Q: The target is an anti-sigma factor antagonist from Pseudonocardia, or possibly one domain of it: MSAVDPARTPRPVPGRPPPSKARLREHTPRPGVTVLEVIGEIDLVEADAIRIRMTELLHRTHPERAVLDLSGVAFLGSHGLTAVVRASRAAGAAGVPLAGVTGPDNRAVIRPVRMTGLDRVITWFPDLSSALDPGPRV

The starting binder is a nanobody: EVQLVESGGGLVQPGGSLTLSCAASGSTDSIVFMAWYRQAPGKKRELVAGIIGEDFTNYMDSVKGRFTISRDNAKNSVYLQMNSLRAEDTAVYYCAALRSDNLIKDYWGQGTLVTVSS

Where do they meet?

A: On a largely helical surface, where the target's hydrophobic L81, V85, M115, L118 and V121 are accompanied by R89, R111 and R120. The nanobody uses all three CDRs and some framework residues. Numbering is sequential along each chain, with no antibody scheme. All structures and binding changes here come from computation, not measurement.

Q: What does G53F + I104N do to the starting nanobody?

A: It is predicted to be beneficial and becomes the working design. In CDR2, G53 has no lasting contact, whereas F53 rests against the target's L81 and T82. In CDR3, N104 keeps the backbone hydrogen bond to target R111. The added nonpolar surface may outweigh lost contacts with target S78 and L76, though neither mutation is tested alone.

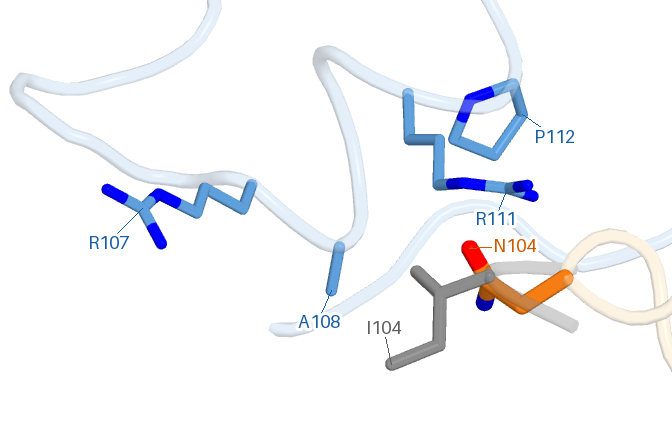
I104N near target R111 and P112, with the old side chain gray, the new one orange and target residues blue. In every panel, a dashed line is a polar contact in that particular model; some don't hold up in repeat predictions, and the text doesn't count them.

Q: What about D55W + L103M?

A: Predicted binding is reduced, so the working design stays. In CDR2, W55 trades a salt bridge with target R89 for packing against V85 and R89, and binder I52 loses contacts. In CDR3, M103 touches target G77, L81 and P112, as leucine does. The missing charge pair is a plausible cost.

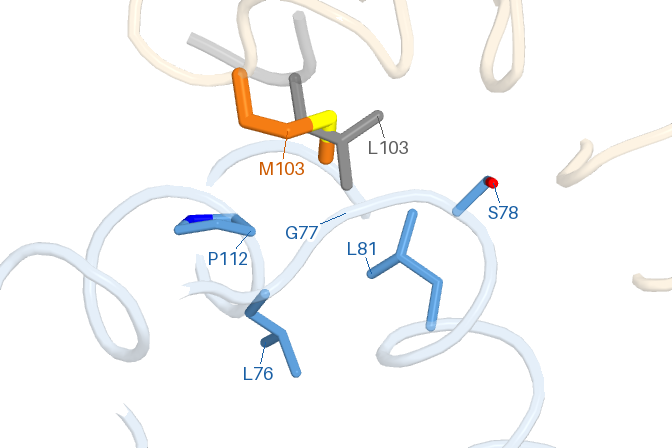
L103M beside target G77, L81 and P112.

Q: And D106L on its own?

A: This is computed to be favorable and is carried forward. The CDR3 residue gives up its salt bridge with target R111 but still lies against M115. Binder N104 gains a hydrogen bond to R111, while framework Y37 and W108 lose contact with M115. Leucine probably suits the nonpolar methionine better than aspartate, which is costly to shield from water.

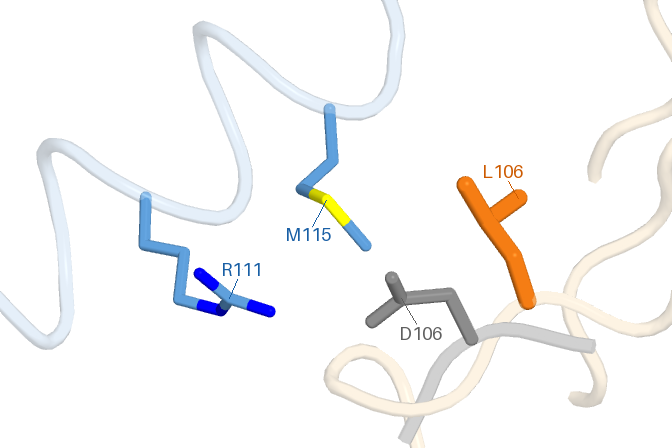
D106L beside target R111 and M115.

Q: How does F33Y + Y59A fare?

A: It is predicted to be strongly deleterious and is dropped. In the working design, F33 in CDR1 sits against target M115 and T116, while Y59 in CDR2 only grazes R120. The variant cannot be placed reliably on the target, so there are no new contacts to interpret.

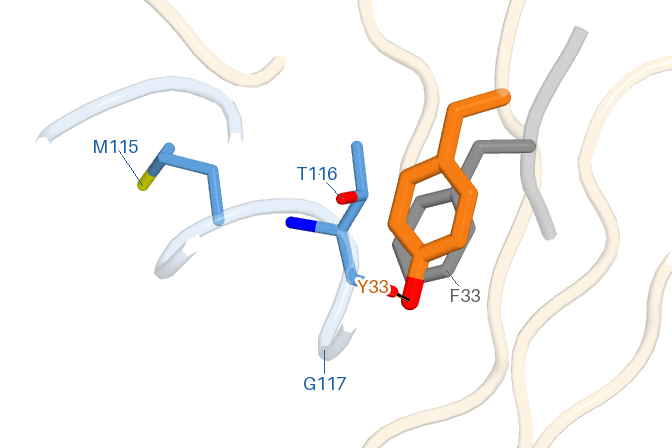
F33Y with target M115, T116 and G117.

Q: What happens with F33Y + L103G?

A: Predicted binding is greatly reduced, again without a dependable pose, and the variant is set aside. Glycine removes the side chain that covers target G77, L81 and P112. F33Y is common to both variants, suggesting that its hydroxyl is poorly accommodated, but it is never isolated.

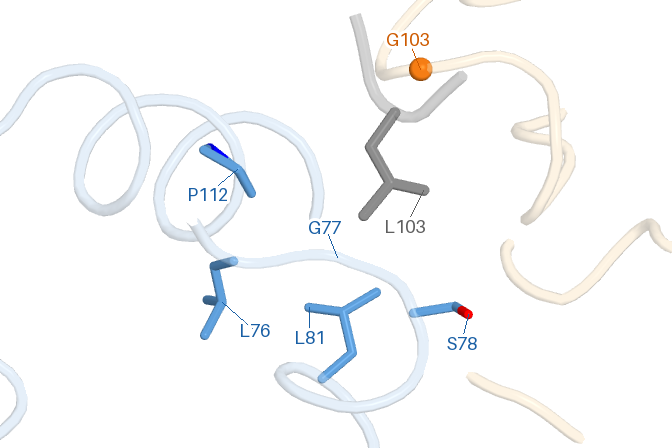
L103G, overlaid on the earlier design's pose, near target G77, L81 and P112.

Q: And F33M + F56L?

A: The pair is computed to be highly unfavorable and is not kept. M33 only brushes target M115 and T116. In CDR2, F56 spans target V85, S88, R89, L118 and V121, whereas L56 reaches just V85 and V121. Both sites seem to benefit from a broad aromatic ring.

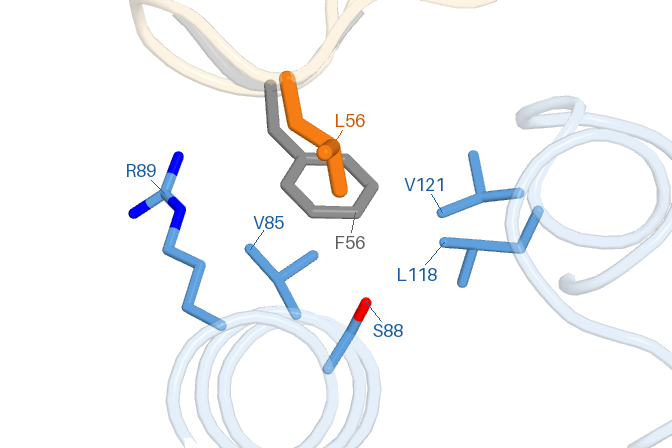
F56L among target V85, S88, R89, L118 and V121.

Q: What does D55S + L106I give?

A: Reduced predicted binding, so neither mutation stays. S55 replaces the salt bridge to target R89 with a hydrogen bond, and I106 still touches target M115. Losing the charge may matter, although isoleucine's different branching could contribute.

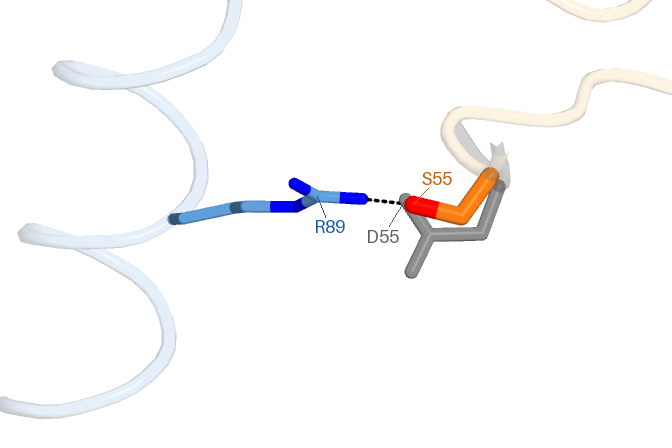
D55S beside target R89.

Q: What is the effect of T57P?

A: It is predicted to be deleterious, and T57 is retained. This CDR2 threonine makes only a glancing contact with target V121, and proline has no steady partner. Binder E54 gains a salt bridge to target R86, but D55 loses its bridge to R89 and F53 leaves L81. Proline's restricted backbone may reshape the loop.

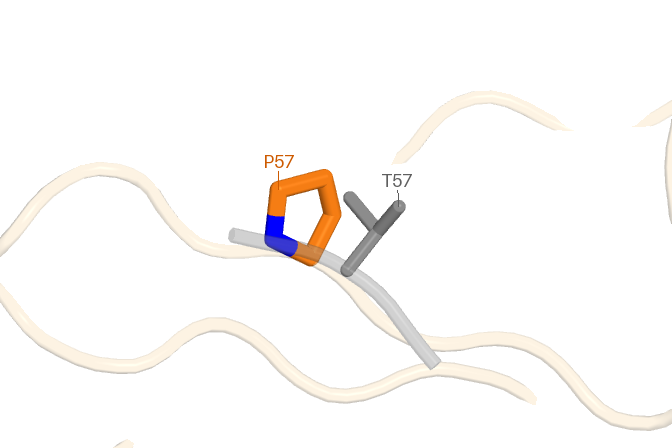
T57P, with no target residue near enough to draw.

Q: How about I52L + L98V?

A: This variant is computed to be unfavorable and is discarded. In CDR2, L52 keeps target T116 and L118 but loses V85. In CDR3, V98 still meets target M115, though binder F33 no longer does. Binder E54 takes over the R89 salt bridge from D55 and also pairs with target R86. Both swaps stay hydrophobic, so shape is the likelier issue.

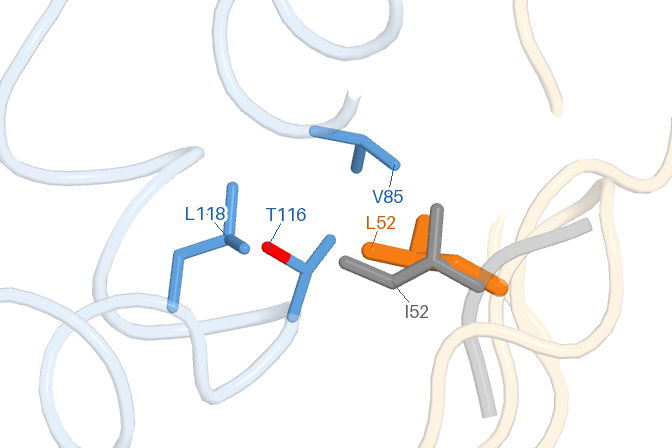
I52L near target V85, T116 and L118.

Q: And L98I + R99L?

A: Predicted binding is improved, and both mutations join the working design. I98 contacts target M115 as leucine does, and neither residue at CDR3 position 99 steadily touches the target. Binder V32 gains target L81 while F33 loses M115. These contacts do not clearly explain the gain.

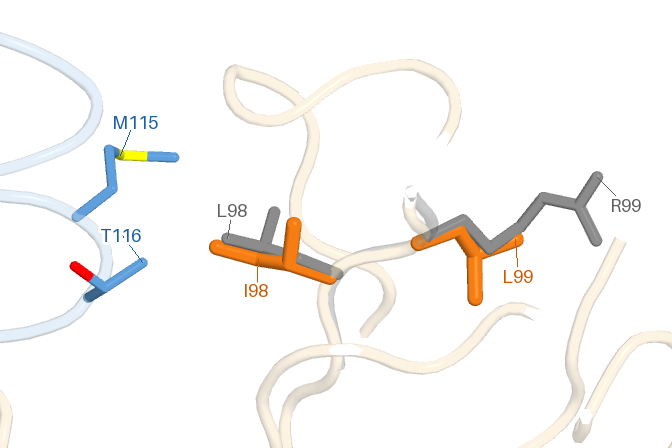
L98I + R99L with target M115 and T116.

Q: What comes of I52S + I98F?

A: It is predicted to be severely deleterious, so the working design stands. I52 lies against target L81, V85, T116 and L118, and the small, polar serine holds none of them. F98 reaches target M115 and T116, but the pose shifts and binder F53 comes away from L81 and T82. Lost hydrophobic packing, added bulk or both could be responsible.

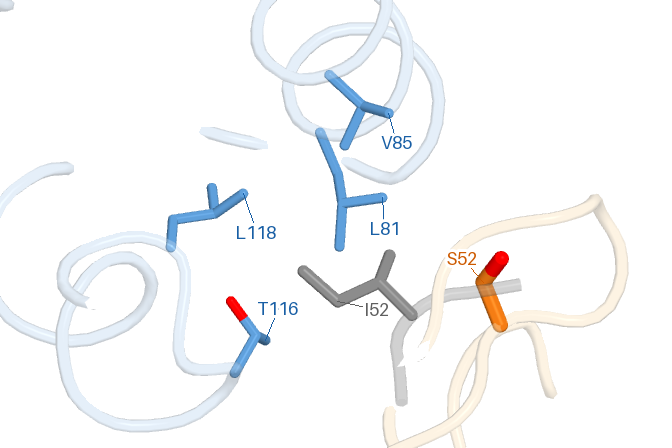
I52S among target L81, V85, T116 and L118.

Q: What about Y59W + L106I?

A: Predicted binding is sharply reduced, and the pair is rejected. Beforehand, Y59 skims target R120 and L106 rests on M115; afterwards, no trustworthy pose emerges. L106I retains a pose when paired with D55S, which casts suspicion on the bulky tryptophan.

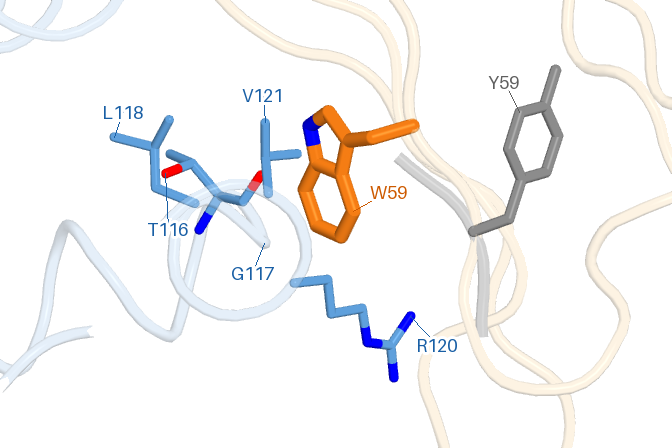
Y59W, overlaid on the earlier design's pose, near target G117, R120 and V121.

Q: How does D55S + I98V compare?

A: It is computed to be unfavorable and is not adopted. S55 again offers target R89 a hydrogen bond in place of a salt bridge, and the shorter V98 loses steady contact with target M115. Either loss could account for the result.

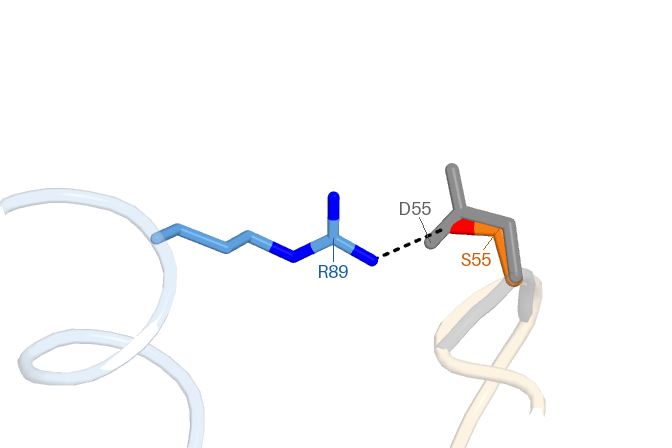
D55S next to target R89.

Q: And E54G + N104Y?

A: Predicted binding is reduced, leaving the working design as it is. Neither E54 nor G54 in CDR2 has a steady partner. Y104 exchanges the hydrogen bond to target R111 for one to the A108 backbone, and leans on R111 and P112. That may be a poor trade, or glycine may loosen CDR2.

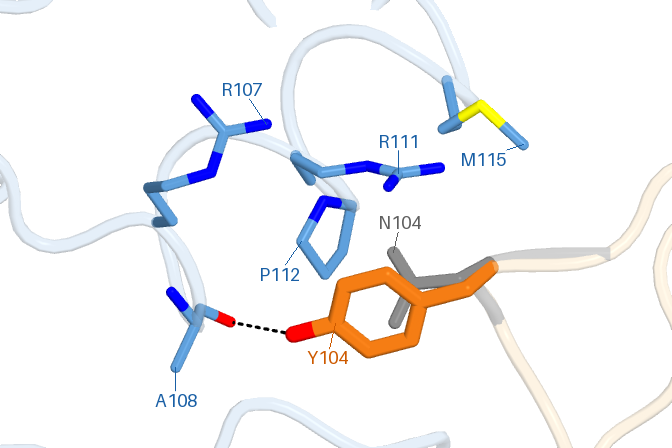
N104Y near target A108, R111 and P112.

Q: What does F56I + Y59E do?

A: It is predicted to be strongly deleterious and is left out. I56 keeps target V85, R89 and V121 but loses S88 and L118, echoing the smaller footprint of L56. E59 hardly reaches target R120 and forms no salt bridge, despite the opposite charges. Either mutation could carry the penalty.

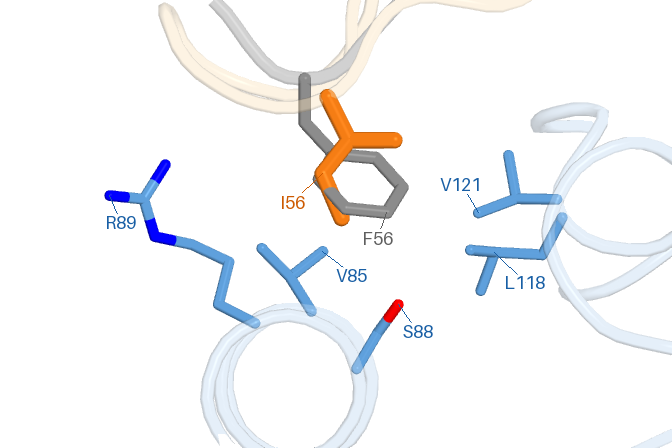
F56I among target V85, S88, R89, L118 and V121.

Q: Which design is best overall?

A: The one carrying G53F + L98I + R99L + I104N + D106L. Its predicted binding is greatly improved over the start, and its interface is modelled with confidence.

Its sequence is: EVQLVESGGGLVQPGGSLTLSCAASGSTDSIVFMAWYRQAPGKKRELVAGIIFEDFTNYMDSVKGRFTISRDNAKNSVYLQMNSLRAEDTAVYYCAAILSDNLNKLYWGQGTLVTVSS

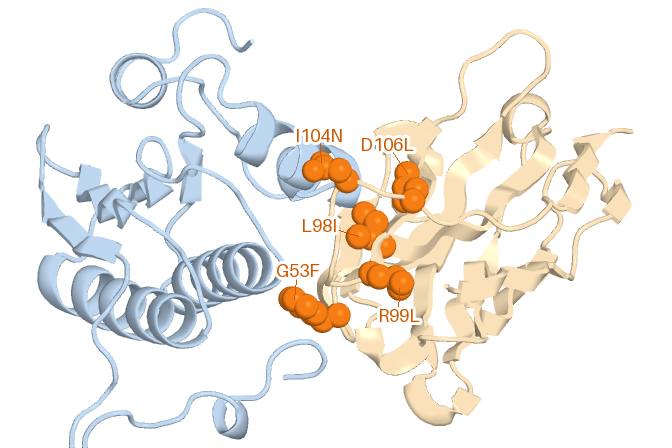
The whole final complex, with the target pale blue, the binder pale orange and side chains that differ from the start as orange spheres.

Q: So what does this target want from a binder?

A: The predictions favor hydrophobic coverage with well-matched shapes. Binder I52 and the aromatic F53 and F56 cover the target patch around L81, V85 and L118. Aliphatic I98 and L106 meet target M115, L103 lies on L81 and P112, and the F33 ring contacts T116. Among polar contacts, the favored design pairs acidic D55 with target R89, N104 with R111, N58 with the T116 backbone, and the backbone of framework L47 with R120.

The predictions disfavor aspartate at binder position 106 and proline at 57, the cases tested singly. Paired mutations also suggest avoiding replacements for F33, I52 or the lightly contacting Y59, a smaller side chain at 56, valine at 98, and loss of the negative charge at 55.